A protein surface that mixes charged side chains with oily ones poses an awkward problem: a binder has to cover the nonpolar parts without stranding a charge away from water. The site considered here, on a DUF2267 domain-containing protein from Actinomycetes, is such a surface, and the binder is a nanobody. All structures, and every rise or fall in affinity, are estimated by computation rather than measured.

Target: MGDKQFFRKVAELSGLTVEEAADATRATLECLGSRLSSGERRYLVEHLHEGLRDAVPVDGNGRMQCFGLPELLRRVHQRTGLNDRDTESGVRGVLTALREDLGAEVFDHVMQQVPNEFRAMARVRAAA

Starting nanobody: QVKLQESGGGLVQPGGSLRLSCASSVPLSSFVNMGWYRQAPGKQRELVAGIDRDGYTDYADSVKGRFTISRDDAKNTVFLQMNSLTTEDTAVYYCNAFEIVSLDVYHYWGQGTQVTVSS

In silico complex, binder last:
């Protein structure tokens, strides 16, 4: 999925404009990357579309930060300037689009390092 | 105060079925997600199934095809239909939901209901 198509998908899922969706995407990826170990960041980056990779921190000496969904939401809110409702919707839309883009195997691998509430924000497109 | 009340657990033979219910004291639309977790003796609590406020569902690989999560918004109740049960499904099953108010996350858990699959 190309960058423009990815941002349009996030916009559709979240009700944001495409520009807001791009901002929410970059903020969410930055925060998610900072929550992951260096090895898991590399795994994530290897599976991301080229245009999204710059959002993930590349600091090889960076410590994995330990935070949950409230801190993720606060950081995205601060980075994007979105109101609370749009911040929540944006994060849900980004995580859903990532699950679809990465595929379940890759997404679930990344989600092993974060609290279950991150995964619960991502919608699953069930067969039934 | 949000309260979740589970029911429907019990003893069942292998191959049997059970239906768990989780009644909420508030409308289900209040929650970002509701779901069922389980914890077997000596194991960590694991996700079994989840359903979001739009009706999208998620399942652990071990229960996919055998368990079905559903919701009835008029009754403020989430269900877990468990078919083709095996002894590996023996656990305490917990109803879970969370909501986001502003940027704060609030988790709610039921008390748990025992499911025992035994001949």
């Amino acid at each position: 999925m190309g960058d423009k198509q990815f941002f349009r998908k996030v916009a559709e899922l979240s009700g944001l404009t495409v520009e807001e969706a791009a901002d929410a995407t970059r903020a969410t990826l930055e925060c998610l990357g900072s929550r992951l170990s260096s090895g898991e960041r590399r795994y994530l980056v290897e599976h991301l579309h080229e245009g999204l990779r710059d959002a993930v921190p590349v600091d090889g000496n960076g410590r994995m930060q330990c935070f949950g969904l409230p801190e993720l939401l606060r950081r995205v809110h601060q980075r994007t300037g979105l109101n609370d409702r749009d911040t929540e919707s944006g994060v849900r839309g980004v995580l859903t689009a990532l699950r679809e883009d990465l595929g379940a195997e890759v997404f679930d691998h990344v989600m092993q390092q974060v609290p279950n509430e991150f995964r619960a924000m991502a919608r699953v497109r069930a067969a039934a | 105060q949000v309260k979740l009340q589970e029911s429907g657990g019990g003893l069942v033979q292998p191959g049997g079925s059970l239906r768990l219910s989780c009644a909420s004291s508030v409308p289900l639309s209040s929650f970002v997600n509701m779901g069922w977790y389980r914890q077997a003796p000596g194991k960590q609590r694991e996700l079994v199934a989840g359903i979001d406020r739009d009706g999208y569902t998620d399942y652990a690989d071990s229960v996919k095809g055998r368990f079905t999560i559903s919701r009835d918004d008029a009754k403020n109740t989430v269900f877990l239909q468990m078919n083709s049960l095996t002894t590996e499904d023996t656990a305490v099953y917990y109803c879970n939901a969370f909501e986001i108010v502003s940027l704060d996350v609030y988790h709610y858990w039921g008390q748990g209901t025992q499911v025992t699959v035994s001949s």

Residues are numbered sequentially along each chain, not by an antibody scheme. Each trial makes a swap in the template, meaning the best design so far, and is compared with it.

## Trial 1: Y56K

What happens if the nanobody's Tyr56, in CDR2, becomes lysine?

Prediction: Affinity decreases, and the template stays. Tyr56 lies against the target's Arg123, Val124 and Arg125, whereas the lysine variant has no reliable pose. Replacing a flat ring with a positive charge beside these arginines probably costs packing and adds repulsion.

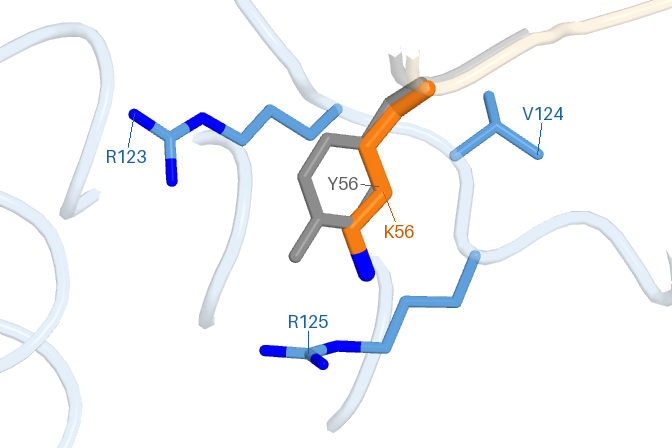
Y56K, overlaid on the earlier design's pose near target Arg123, Val124 and Arg125, with the old side chain gray, the new one orange and target residues blue. In every panel, a dashed line is a polar contact in that particular model; the text follows the consensus of the predictions, so the two can differ.

## Trial 2: S30R

How does arginine fare in place of Ser30, in CDR1?

Prediction: Affinity increases, so S30R joins the template. Neither serine nor arginine makes lasting contact with the target. Elsewhere, the nanobody's Phe98 now meets target Leu69, so the benefit may be indirect.

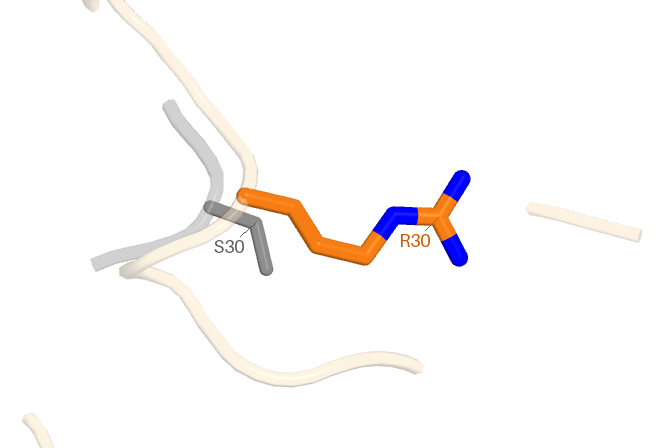
S30R, with no target residue near enough to draw.

## Trial 3: V105A

What follows from trimming Val105, in CDR3, to alanine?

Prediction: A large decrease in affinity leaves the template as it is. Valine rests on the target's Leu69 and Pro70; with alanine, the complex cannot be placed with confidence. A lone methyl group is probably too short to cover this nonpolar patch.

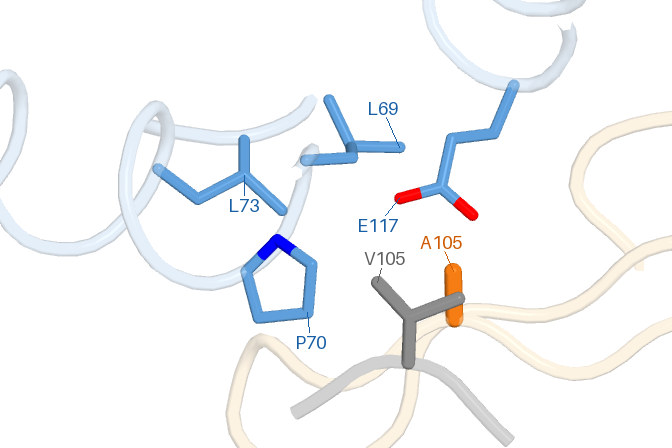
V105A beside target Leu69, Pro70, Leu73 and Glu117.

## Trial 4: D52L

And if Asp52, in CDR2, becomes leucine?

Prediction: Affinity decreases sharply, and Asp52 stays. The aspartate forms a salt bridge with target Arg92, while the leucine variant lacks a dependable pose. Leucine has a similar branched shape but no charge, which suggests that the carboxylate matters.

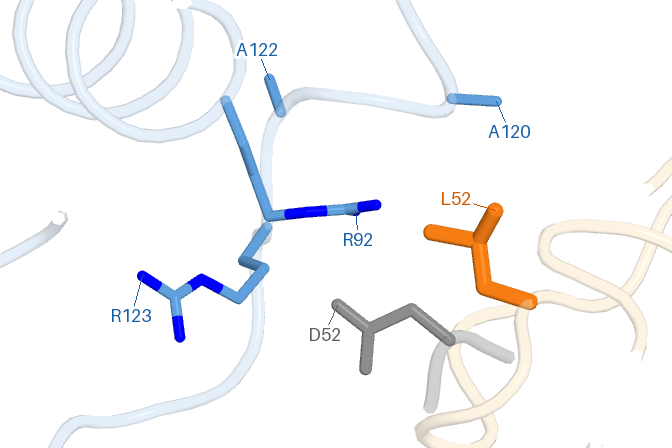
D52L among target Arg92, Ala120, Ala122 and Arg123.

## Trial 5: D54I

What does isoleucine do at nearby Asp54?

Prediction: The swap decreases affinity greatly and is dropped. Asp54 pairs with both Arg92 and Arg123 on the target, and no convincing pose emerges with isoleucine. A hydrocarbon side chain presumably leaves those positive charges poorly compensated.

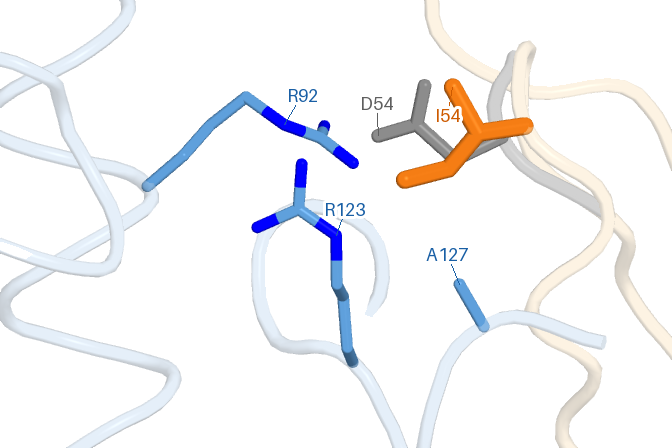
D54I with target Arg92, Arg123 and Ala127.

## Trial 6: Y56W

How does tryptophan compare with the nanobody's Tyr56?

Prediction: Affinity decreases, so tyrosine remains. In this template, Tyr56 leans on target Arg123 and Arg125. Tryptophan keeps those partners and reaches Val124 too, so the contacts alone do not explain the loss.

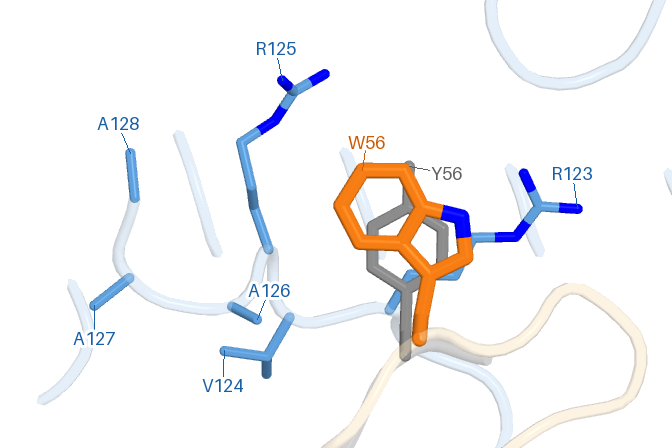
Y56W alongside the target stretch from Arg123 to Ala128.

## Trial 7: V101P

What comes of putting proline at Val101, in CDR3?

Prediction: Affinity increases, and the template now carries S30R/V101P. Neither residue touches the target consistently. In CDR2, however, Asp52 gains a salt bridge to target Arg123, Asp54 settles against that same arginine, and the nanobody's Arg53 no longer sits close to the like charge of target Arg92. Proline restricts the backbone, so it may shape CDR3 in a way that seats the whole nanobody better.

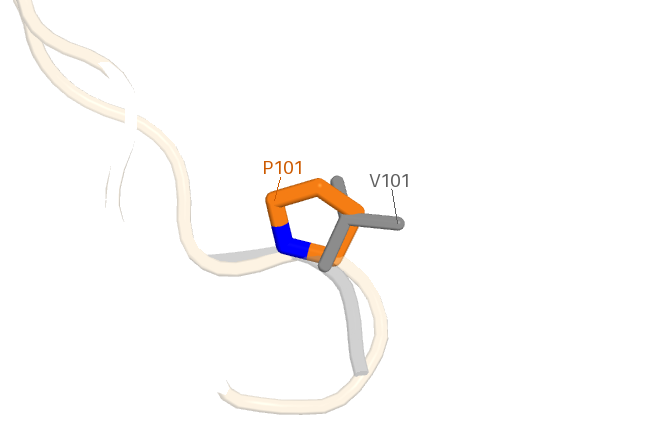
V101P, with no target residue within drawing range.

## Trial 8: R53K

Does it matter whether CDR2 has arginine or lysine at position 53?

Prediction: Lysine increases affinity, making S30R/R53K/V101P the template. Arg53 only grazes target Glu88 by this stage, and Lys53 has no persistent partner. The swap keeps the positive charge on a slimmer side chain, but no new contact accounts for the gain.

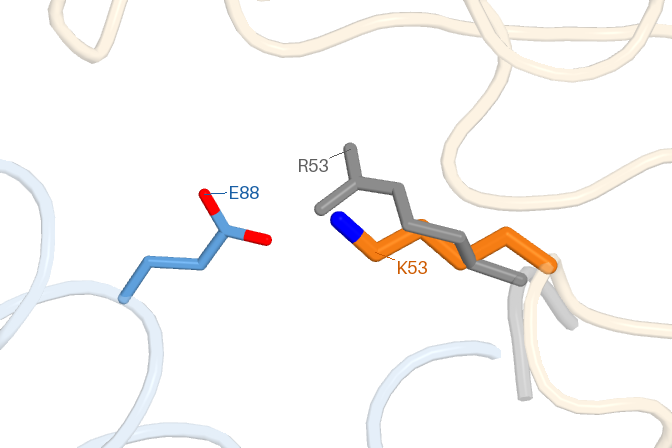
R53K near target Glu88.

## Trial 9: D52W

What if the nanobody's Asp52 becomes tryptophan?

Prediction: There is a steep decrease in affinity, and the template is unchanged. Asp52 now pairs with target Arg123; the tryptophan variant has no trustworthy pose. Aromatic rings can stack on arginine, but that apparently cannot replace a small, negatively charged partner here.

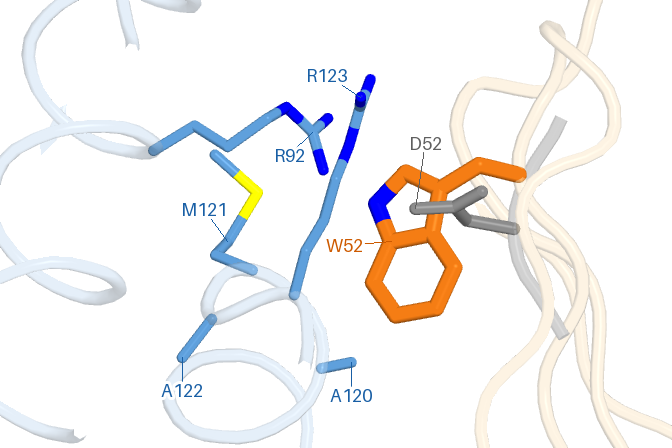
D52W with target Arg92 and Ala120 through Arg123.

## Trial 10: Y56W

How does tryptophan at position 56 fare now that the template includes R53K/V101P?

Prediction: Affinity decreases, this time by a wide margin, and Tyr56 is kept. Tyrosine still lies on target Arg123 and Arg125, but tryptophan now leaves the pose uncertain. Taken with the lysine result, this suggests that the spot suits a neutral ring of tyrosine's size.

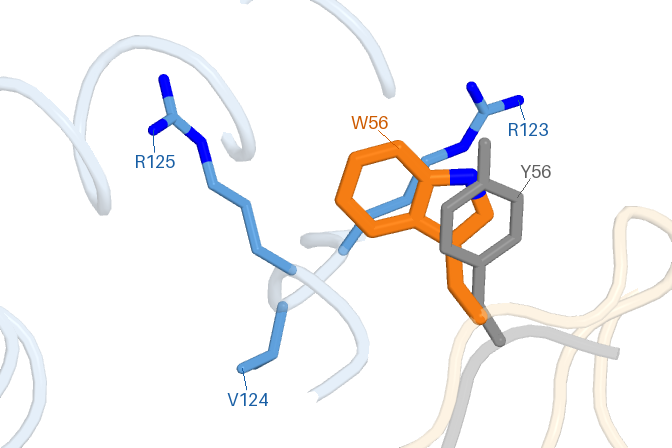
Y56W next to target Arg123, Val124 and Arg125.

## Trial 11: L103R

What happens when Leu103, in CDR3, becomes arginine?

Prediction: Affinity decreases heavily, so leucine stays. It nestles against the target's Leu73, His77, Asp84 and Thr87, while arginine yields no credible pose. Although Asp84 offers an opposite charge, the site seems to prefer compact nonpolar packing to a long, charged chain.

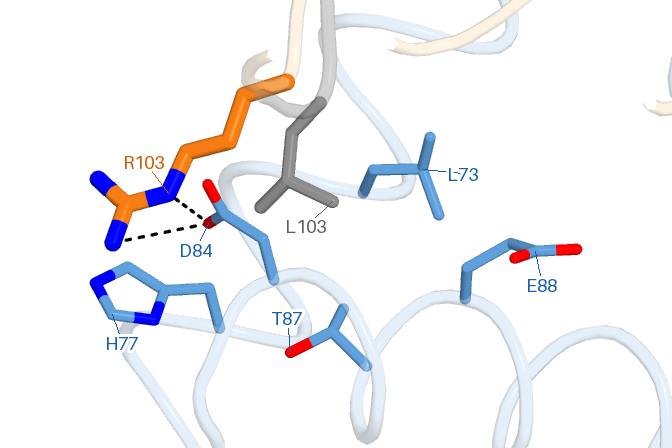
L103R among target Leu73, His77, Asp84, Thr87 and Glu88.

## Trial 12: T57L

What is the effect of leucine at Thr57, in CDR2?

Prediction: The swap brings a large decrease in affinity and is not kept. Both residues merely brush target Val124, but contacts shift elsewhere. The nanobody's Asp52 and Asp54 gain salt bridges to target Arg92, its Phe98 meets Met121, and its Asp61 escapes the like charge of Asp108. Meanwhile its Leu47 and Asp54 lose their packing on target Arg119 and Arg123, respectively. These mixed changes do not explain so large a loss.

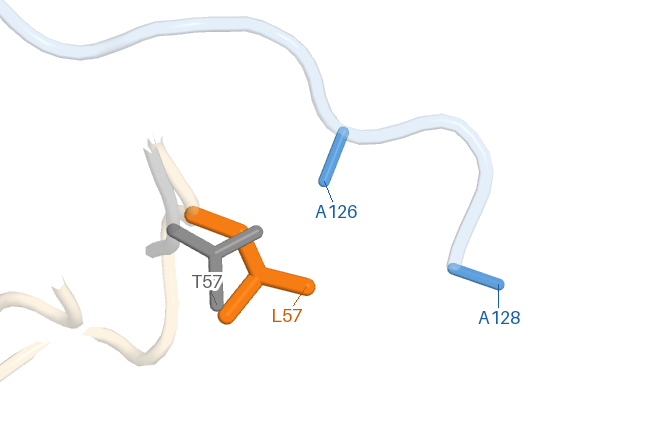
T57L with target Ala126 and Ala128.

## Trial 13: V105A

What does alanine at position 105 do now that CDR3 contains Pro101?

Prediction: Again affinity decreases greatly, and valine is retained. Val105 still covers target Leu69 and Pro70, and alanine again gives no reliable pose. The same result in both backgrounds supports a need for nonpolar bulk here.

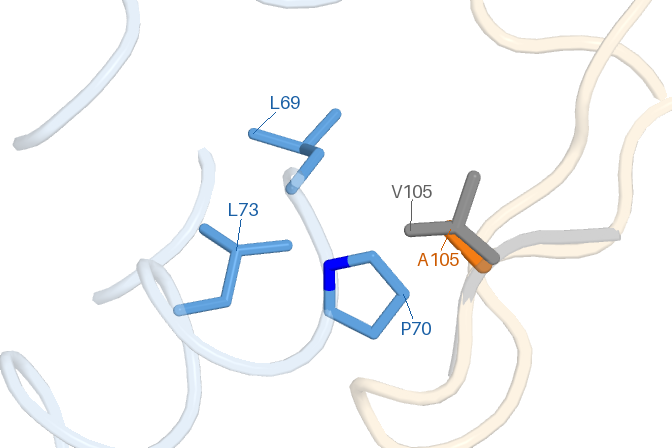
V105A beside target Leu69, Pro70 and Leu73.

## Trial 14: D54Y

How does tyrosine fare in place of the nanobody's Asp54?

Prediction: Affinity decreases steeply, leaving the template intact. Asp54 both presses against target Arg123 and forms a salt bridge with it; with tyrosine, the pose is unresolved. Like isoleucine, tyrosine removes the charge and adds bulk, and either change could be responsible.

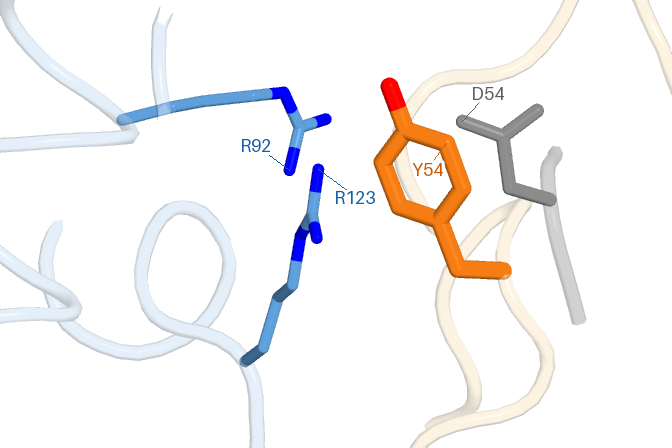
D54Y near target Arg92 and Arg123.

## Trial 15: D52Y

And what about tyrosine at Asp52?

Prediction: A large decrease in affinity keeps aspartate in the template. The salt bridge to target Arg123 is no longer possible, and no dependable pose is found. Leucine, tryptophan and tyrosine are all neutral and larger than aspartate, pointing to a need for its charge, its compactness or both.

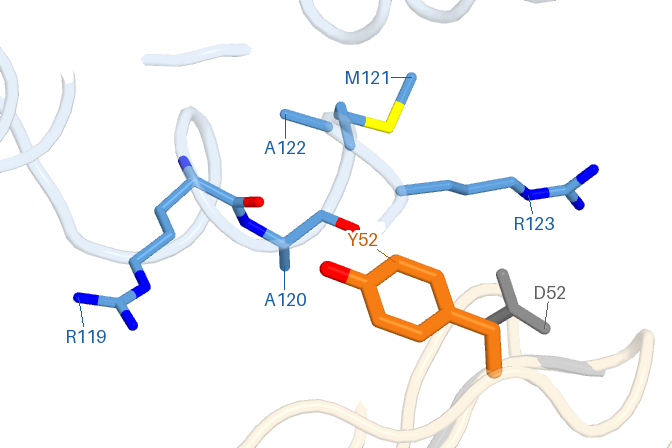
D52Y, overlaid on the earlier design's pose beside target Arg119 through Arg123.

## What this target asks of a binder

The best design overall carries S30R/R53K/V101P. Its predicted affinity is far higher than the starting nanobody's, though the modelled interface is only moderately confident.

Final nanobody: QVKLQESGGGLVQPGGSLRLSCASSVPLSRFVNMGWYRQAPGKQRELVAGIDKDGYTDYADSVKGRFTISRDDAKNTVFLQMNSLTTEDTAVYYCNAFEIPSLDVYHYWGQGTQVTVSS

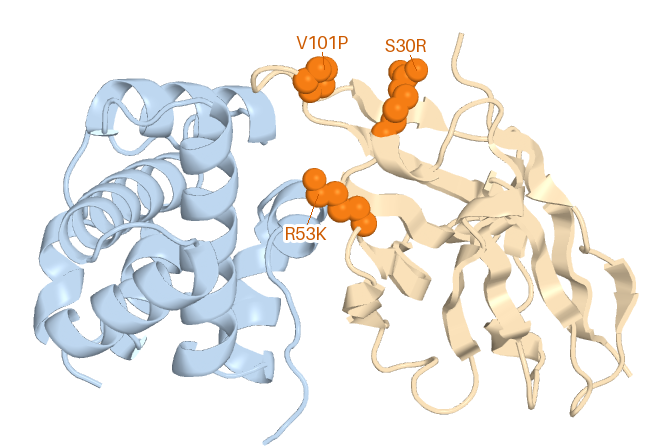
The whole final complex, with the target pale blue, the nanobody pale orange and side chains that differ from the start as orange spheres.

In CDR2, the predictions favor small acidic residues at positions 52 and 54, facing target Arg123, and tyrosine at 56, lying on Arg123 and Arg125. In CDR3, they favor medium-sized nonpolar side chains: Leu103 against the target surface around Leu73 and His77, and Val105 on Leu69 and Pro70.

Other modelled contacts go untested by any swap. These include the nanobody's Asp58 with target Arg99 and Arg119, Ile100 with Leu73, Glu88 and Met121, Phe98 with Glu117 and Ala120, and His107 hydrogen-bonded to Glu117.

The predictions argue against bulky neutral residues at 52 or 54, lysine or tryptophan at 56, leucine at 57, arginine at 103 and alanine at 105. They favor keeping the nanobody's main contacts and adjusting the loops around them, where Arg30, Lys53 and Pro101 each increase predicted affinity without steadily touching the target.